Design review of a minibinder against a PTS sugar transporter subunit IIA

The target is subunit IIA of a PTS sugar transporter from Candidatus Puniceispirillum sp., and the sequence used may be a single domain of the protein.

Target sequence: MPLLDFLPTDGVMTGLSASSKKQLIENIAEHAGSLTGLSARAVFDALMQRERLGSTAIGGGTAIPHAVFADLAHSVVIISILEKPVDFDSNDKKPVDIICTILGPDQADCDHLKLVSTASKRLADDSLRDGLRGARTASDVRRCLQPSQATAA

The starting design is a helical minibinder of 93 residues: SGKAGTKIVLRVFKLYEKKYGSGAAKVQIEKLKKAKGAKEREKVIQQFMNLQAHLMEEEVIDLFMKLLKAIKDPKKYKEAAEELDKKVKEVLN

Predicted complex (target, then binder):
């Protein structure tokens, strides 16, 4: 289940600044609203509610905030790369600078949660994280997220 | 009843809490102990999956879904819980 299949053209946010976890999630929610037509307030509330139950940080400066919405027909991934890391209540106490936000349909199936699992496995790779931290454009981010394959070697 | 299956599912929740140590699952463990009937169990299990999805293998997620589909049949619920418990022990080893 490739992440790129769910990452819209405008789903990359580079050079993002935020002073706190709350401000970061607010910025992401406003962007998500413009991408999906969901209420930015509804996205913010859902993501914060999930975070209050326990941090979505997976370690290594990466977090995967996620929530489901009745008004969303398909899953959406938003990749946010921060200029300066922000405290995200991670178990390894490392602040996060890579955020993979996943919004999904409110359905009984497991597709949303499988996408969350896939993102976590991909972003646990040191090489991918290093590439994302070096990315300056949406095209750079999308190139990093391509499946690793031997092509023009 | 669903008591036998629920005891096994509680063990699965505790394996995740022990492995990852976040405290985030402790509330769901207590809610599952107090849950009365299949509807409450279903809700608690879905919430646990949402809390822990970033730590789960896809096959574990599939087995949780199988468990939820069986939740109203105590025998099938217990069997699905046993299958889930075995897989979780393998992947959290």
């Amino acid at each position: 289940m490739p992440l790129l299949d769910f990452l819209p053209t405008d789903g990359v946010m580079t050079g993002l600044s935020a002073s706190s976890k709350k401000q970061l999630i607010e910025n992401i929610a406003e962007h998500a609203g413009s991408l999906t037509g969901l209420s930015a307030r509804a996205v913010f509330d859902a993501l914060m509610q999930r975070e209050r139950l326990g941090s979505t940080a997976i370690g290594g400066g990466t977090a995967i905030p996620h929530a489901v919405f009745a008004d969303l027909a398909h899953s959406v991934v938003i990749i946010s790369i921060l200029e300066k890391p922000v405290d995200f209540d991670s178990n390894d106490k490392k602040p996060v600078d890579i955020i993979c936000t996943i919004l999904g349909p409110d359905q009984a199936d497991c597709d949303h949660l499988k996408l969350v699992s896939t993102a976590s496995k991909r972003l646990a790779d040191d090489s991918l994280r290093d590439g994302l931290r070096g990315a300056r454009t949406a095209s750079d981010v999308r190139r990093c997220l391509q499946p690793s394959q031997a092509t023009a070697a | 009843s669903g008591k036998a299956g629920t005891k096994i599912v509680l063990r699965v929740f505790k394996l995740y809490e022990k492995k990852y140590g976040s405290g985030a699952a402790k509330v769901q463990i207590e809610k599952l102990k107090k849950a009365k009937g299949a509807k409450e169990r279903e809700k608690v299990i879905q919430q646990f999956m949402n809390l822990q999805a970033h730590l789960m293998e896809e096959e574990v997620i599939d087995l949780f879904m199988k468990l939820l589909k069986a939740i109203k049949d105590p025998k099938k619920y217990k069997e699905a819980a046993e299958e889930l418990d075995k897989k979780v022990k393998e992947v959290l080893n």

The site on the target includes a helical stretch from Cys110 to Lys121, the strand residues His66 and Val68, and a helix carrying Arg50 and Leu53. At the start, the binder's Met49, Ala53 and Ile61 gather around target Leu113, while its Glu57 and Asp62 pair with target Lys121 and Lys114. All structures and binding effects here are computed, and none is measured. Each step changes the best design so far, called the reference, and is compared with it.

The first step is D62Y, in binder helix 4, where Asp62 forms a salt bridge with target Lys114. The binder's predicted grip on the target is greatly loosened, and the change is discarded. Tyr62 finds no steady partner, so the likely cost is a charge pair lost with nothing to replace it.

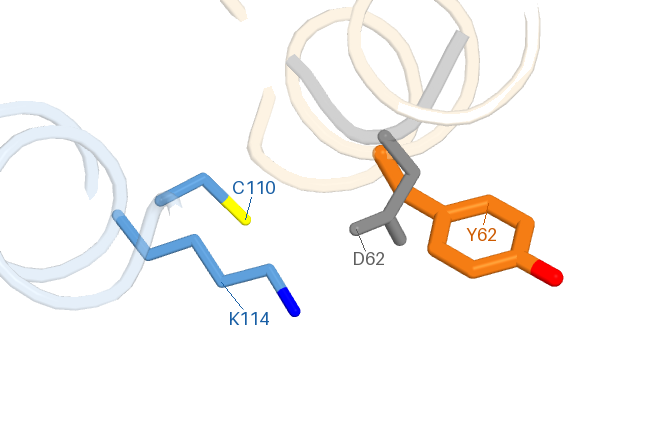
D62Y near target Cys110 and Lys114, with the old side chain in gray, the new one in orange and the target's residues in blue. In every panel, a dashed line is a polar contact in that particular model; some don't hold up in repeat predictions, and the text doesn't count them.

Next comes Q46K, in helix 3, where Gln46 has no lasting contact with the target. With this change, the binder likely ranks above the reference, and Lys46 is carried forward. The lysine makes no steady contact either, so the contacts do not explain the gain. A longer-range attraction to nearby target Asp109 is one possibility.

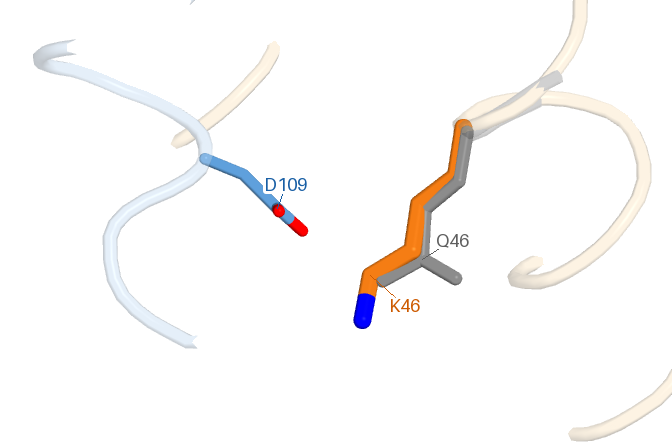
Q46K shown with target Asp109.

A53L enlarges a helix 3 alanine that rests against target Leu113 and Val116. If it is made, binding is likely to be far poorer, so Ala53 stays. Leucine touches the same residues, but the backbone of binder Met56 loses its hydrogen bond to target Ser117, and binder Ile61 comes away from target Lys114. The larger side chain probably props the surfaces apart.

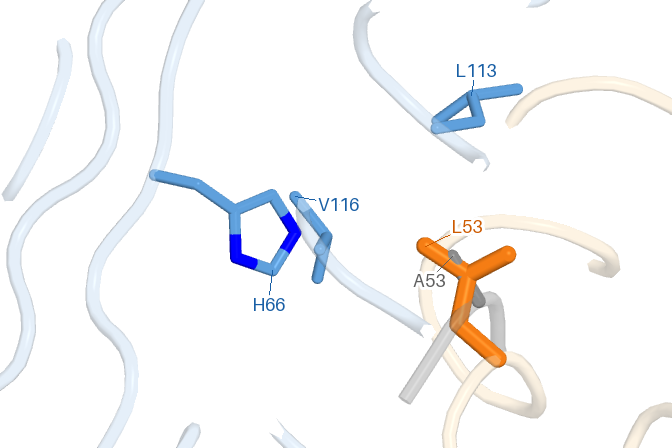
A53L among target His66, Leu113 and Val116.

In helix 2, A24I replaces an alanine that only grazes target Leu53. The model says the interface is about as strong as before, and the reference stands. Ile24 packs against Leu53, and binder His54 settles against target Thr56 and His66, but binder Asn50 loses a hydrogen bond to His66. These shifts may cancel out.

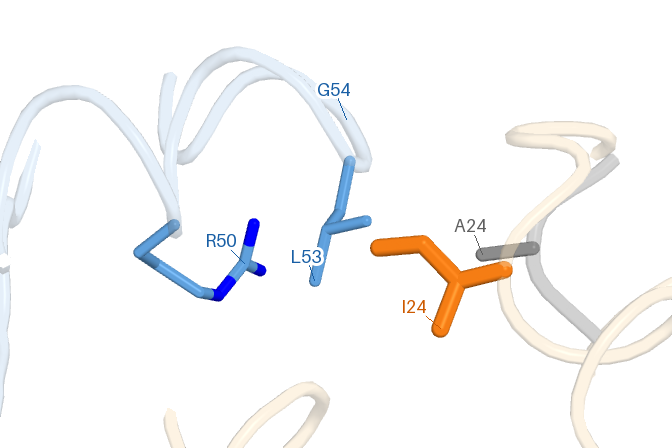
A24I beside target Arg50, Leu53 and Gly54.

A24W puts tryptophan in place of the same lightly touching alanine. The predicted affinity trails that of the reference by a wide margin, and the change is set aside. Trp24 also packs against target Leu53, so the contacts alone do not account for the drop. The space may accommodate isoleucine but not a large, rigid indole.

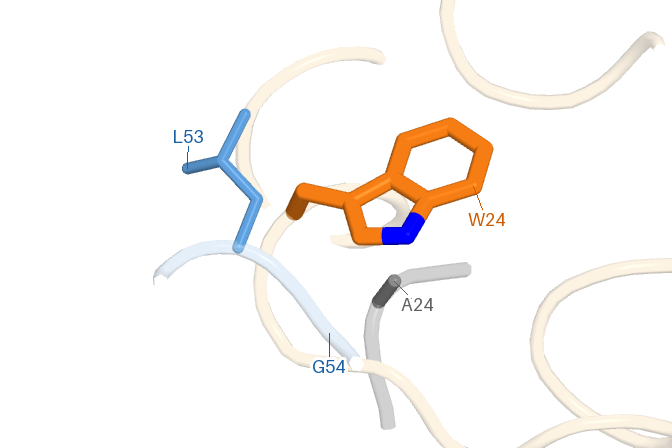
A24W beside target Leu53 and Gly54.

L51D changes a helix 3 leucine that lies against target Leu53. This variant is a keeper, predicted to bind far better, and it becomes the reference. Asp51 packs against target Arg50, and its backbone hydrogen-bonds to Arg50 and His66. Binder Gly23 and Ala24 now form backbone-to-backbone hydrogen bonds with target Leu53, and Ala24 packs against it too. Binder Asn50 gives up a hydrogen bond to target His66, and binder His54 leaves target Ile58. A polar side chain probably suits the surroundings of Arg50 better than leucine does, and may let helix 2 settle closer.

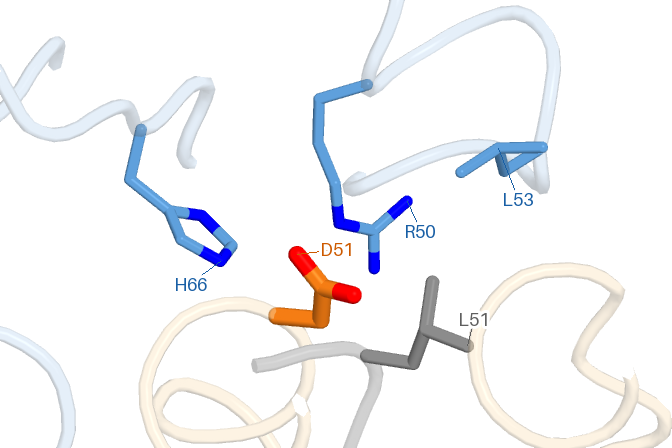
L51D with target Arg50, Leu53 and His66.

E57D shortens the acid in the loop after helix 3, where Glu57 forms a salt bridge with target Lys121. The predicted grip stays much as it was, and Glu57 is retained. Asp57 only brushes target Ser117 and Lys121, which suggests that the bridge adds little.

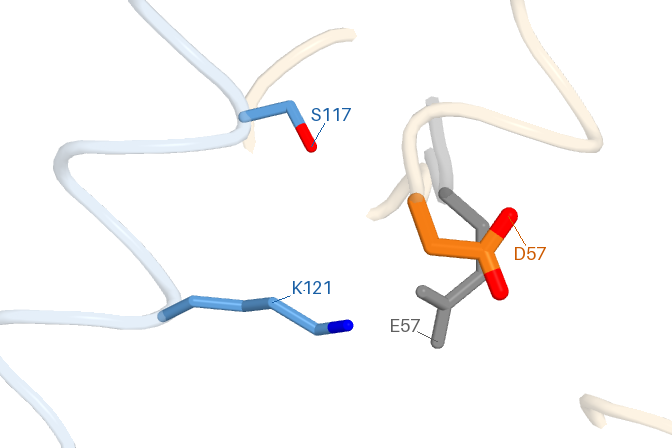
E57D near target Ser117 and Lys121.

A53N returns to the alanine seated on target Leu113 and Val116. With asparagine there, the binder likely ranks far below the reference, which is unchanged. Asn53 keeps that packing and adds hydrogen bonds to target His66 and the backbone of Leu113, while binder Met65 reaches target Ala108. The extra contacts do not pay off. Since leucine also fares badly, size is the likely common problem, perhaps compounded here by burying a polar amide.

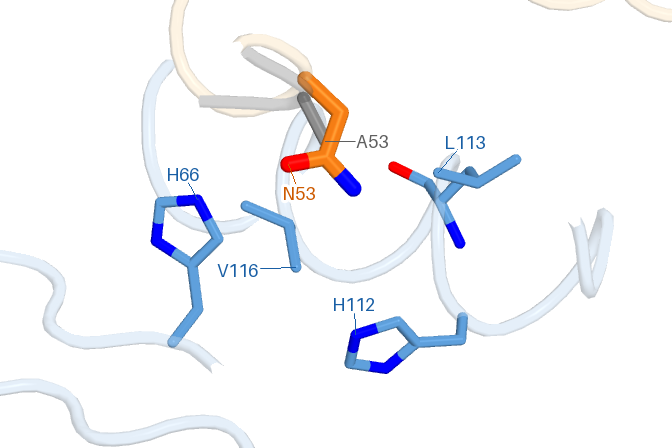
A53N among target His66, His112, Leu113 and Val116.

E58G removes a helix 4 side chain that lies along target Lys114 and hydrogen-bonds to target Thr118. If it is made, binding is likely to be comparable, and the change is not taken up. Gly58 is left with only faint contact to target Lys114, Ser117 and Lys121, so the glutamate appears dispensable.

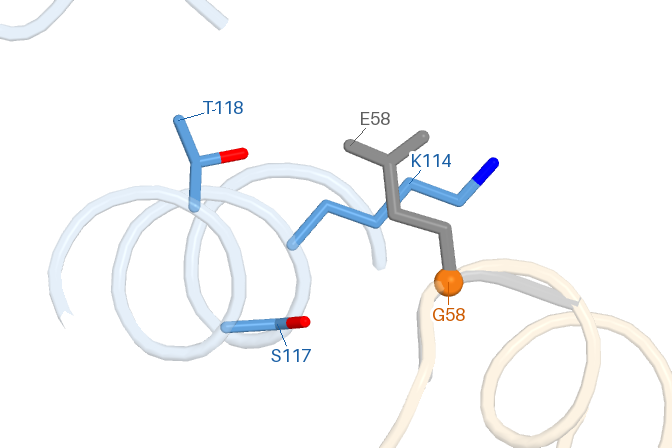
E58G near target Lys114, Ser117 and Thr118.

Further along helix 4, I61W replaces an isoleucine packed against target Leu113 and Lys114. The model says this severely weakens the interface, so Ile61 stays. The variant cannot be placed on the target with confidence, leaving no new contacts to interpret. Tryptophan is plausibly too bulky for this spot.

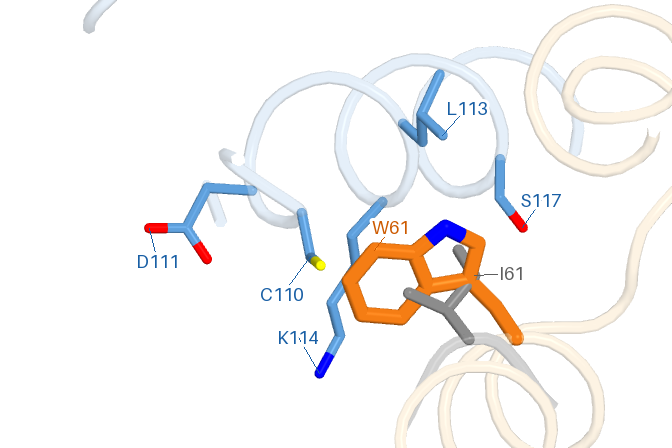
I61W with target Cys110, Leu113, Lys114 and Ser117.

H54Q alters a helix 3 histidine that packs against target Thr56 and His66 and hydrogen-bonds to target Ser120 through its backbone. The expected affinity falls short of the reference's, and the change is rejected. Gln54 keeps the backbone bond and the His66 contact but trades Thr56 for target Ile58, while binder Lys46 loses a contact it has by now made with target Ala108. A flexible amide may fill this space less well than a flat ring.

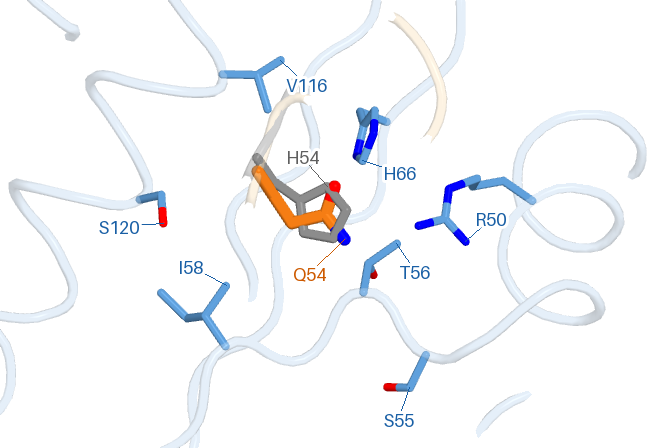
H54Q among target Thr56, Ile58, His66 and Ser120.

H54F puts phenylalanine in place of that histidine, against target Thr56 and His66. The variant brings no predicted gain or loss, and His54 remains. Phe54 preserves the histidine's contacts and adds target Ile58. Together with the glutamine result, this suggests that the ring matters more than its polar nitrogens.

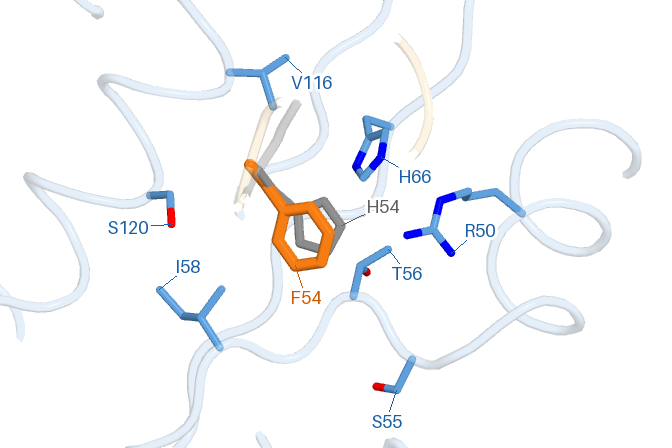
H54F among target Thr56, Ile58, His66 and Ser120.

The binder is next altered by Q52D, at a helix 3 glutamine that scarcely reaches target Arg50. Its predicted grip is tightened, and this design becomes the reference. Asp52 forms a salt bridge with Arg50, which probably outweighs the loss of binder His54's packing on target Thr56.

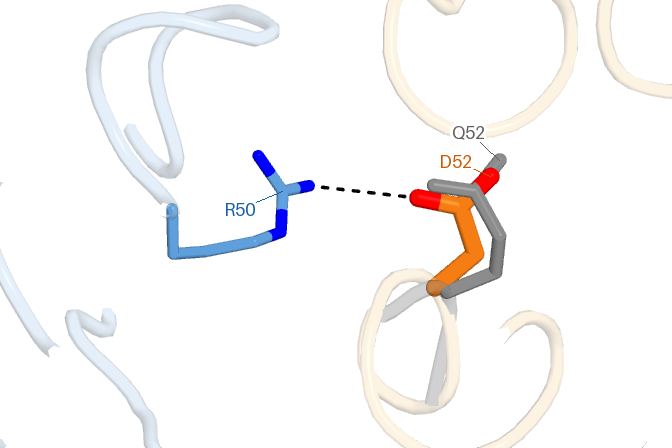
Q52D with target Arg50.

E57D is now tried on this reference, where Glu57 still pairs with target Lys121. The binder likely ranks alongside the reference, and the glutamate stays. Asp57 again makes only glancing contact with target Ser117 and Lys121, supporting the view that this bridge is a minor contributor.

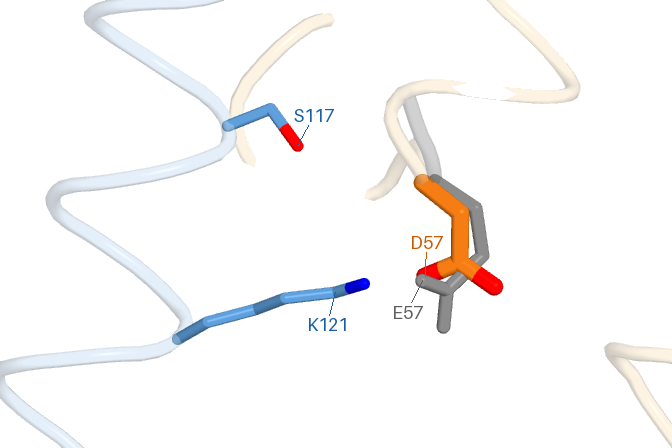
E57D, on the design carrying Asp52, near target Ser117 and Lys121.

A24D changes the alanine that now both packs against target Leu53 and shares a backbone hydrogen bond with it. If it is made, binding is likely to be poorer, so Ala24 is kept. Asp24 holds those contacts and even adds a salt bridge to target Arg50. That arginine already has binder Asp51 and Asp52 beside it, so another acid may bring repulsion, along with the cost of shedding water next to a leucine.

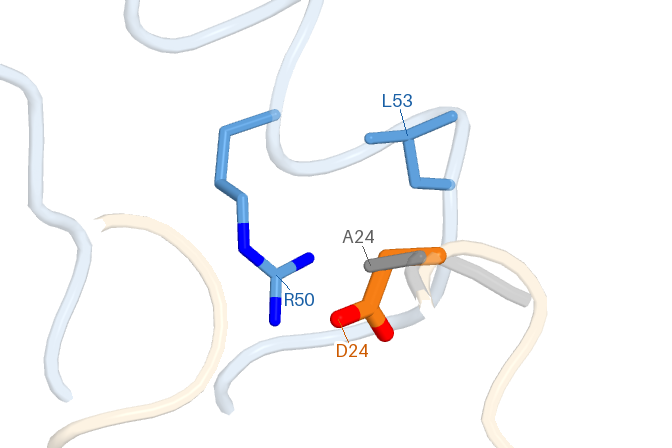
A24D beside target Arg50 and Leu53.

D62E lengthens the acid that pairs with target Lys114. The model says the strength of the interface is essentially unchanged, and Asp62 is retained. Glu62 keeps the salt bridge and also packs along the lysine, while binder His54 regains target Thr56. Set against the tyrosine result, this suggests that the charge matters here and the exact length does not.

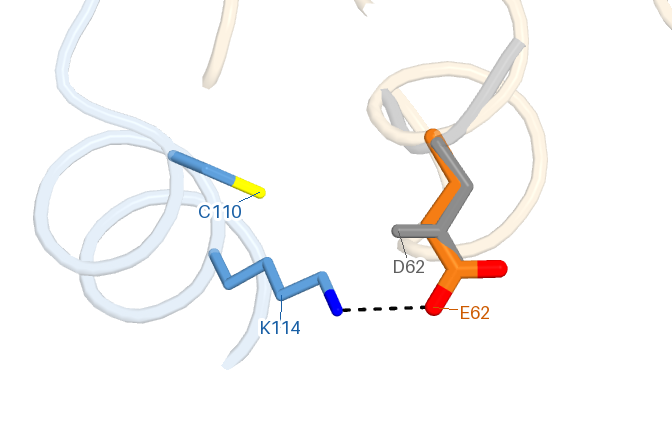
D62E near target Cys110 and Lys114.

D51K reverses the charge of the aspartate that lies against target Arg50 and bonds through its backbone to Arg50 and His66. The computed affinity trails that of the reference, and the change is dropped. Lys51 keeps these contacts and adds packing on target Leu53, so the likely penalty is a positive charge next to the arginine.

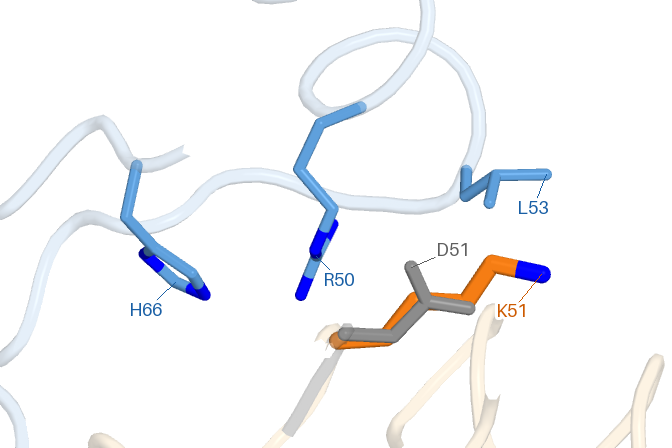
D51K with target Arg50, Leu53 and His66.

D51Q puts a neutral amide in place of the same aspartate beside target Arg50 and His66. This variant shows neither gain nor loss in predicted binding, so Asp51 stays. Gln51 keeps the backbone bonds and packs against target Arg50 and Leu53, although binder Ala24 loses its backbone bond to Leu53. A negative charge therefore seems optional, and the earlier gain may owe more to exchanging leucine for a polar residue that does not repel Arg50.

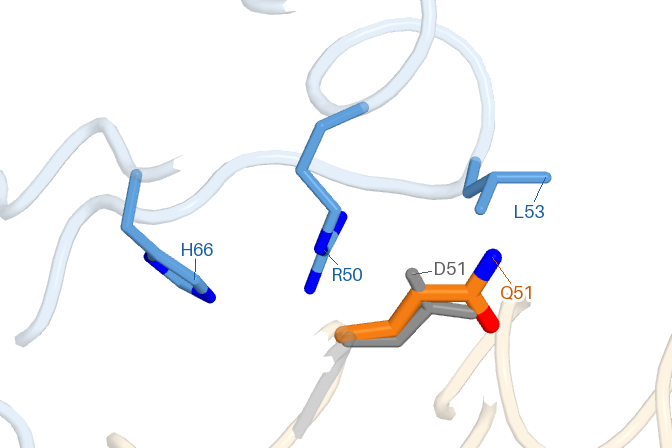
D51Q with target Arg50, Leu53 and His66.

The best design overall is Q46K+L51D+Q52D. It is predicted to bind far better than the starting design, and its interface is modelled with confidence.

Final sequence: SGKAGTKIVLRVFKLYEKKYGSGAAKVQIEKLKKAKGAKEREKVIKQFMNDDAHLMEEEVIDLFMKLLKAIKDPKKYKEAAEELDKKVKEVLN

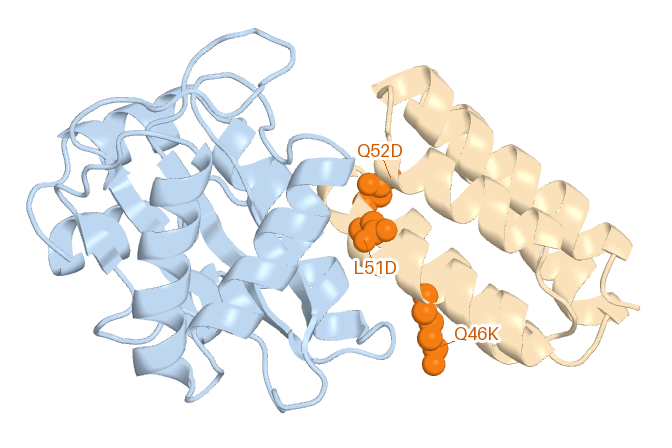
The whole final complex, with the target in pale blue, the binder in pale orange and the side chains that differ from the start as orange spheres.

The predictions favor a close, nonpolar fit around target Leu113, made by binder Met49, Ala53 and Ile61, with little tolerance for added bulk at 53 or 61. They favor an acid of either length at binder position 62 to meet target Lys114, and a ring, histidine or phenylalanine, at 54 against target His66. Near target Arg50, they prefer aspartate at binder position 52 and aspartate or glutamine at 51. Alanine is enough at binder position 24, where helix 2 meets the backbone of target Leu53, and lysine is preferred to glutamine at 46 for reasons that remain unclear. The side chains at 57 and 58 appear to matter less.

The changes to avoid, by these predictions, are leucine or asparagine at binder position 53, tryptophan at 24 or 61, tyrosine at 62, glutamine at 54, leucine or lysine at 51, and a further acid at 24. On this target, an added hydrogen bond or salt bridge seems to help only when the side chain also suits the space and the charges around it.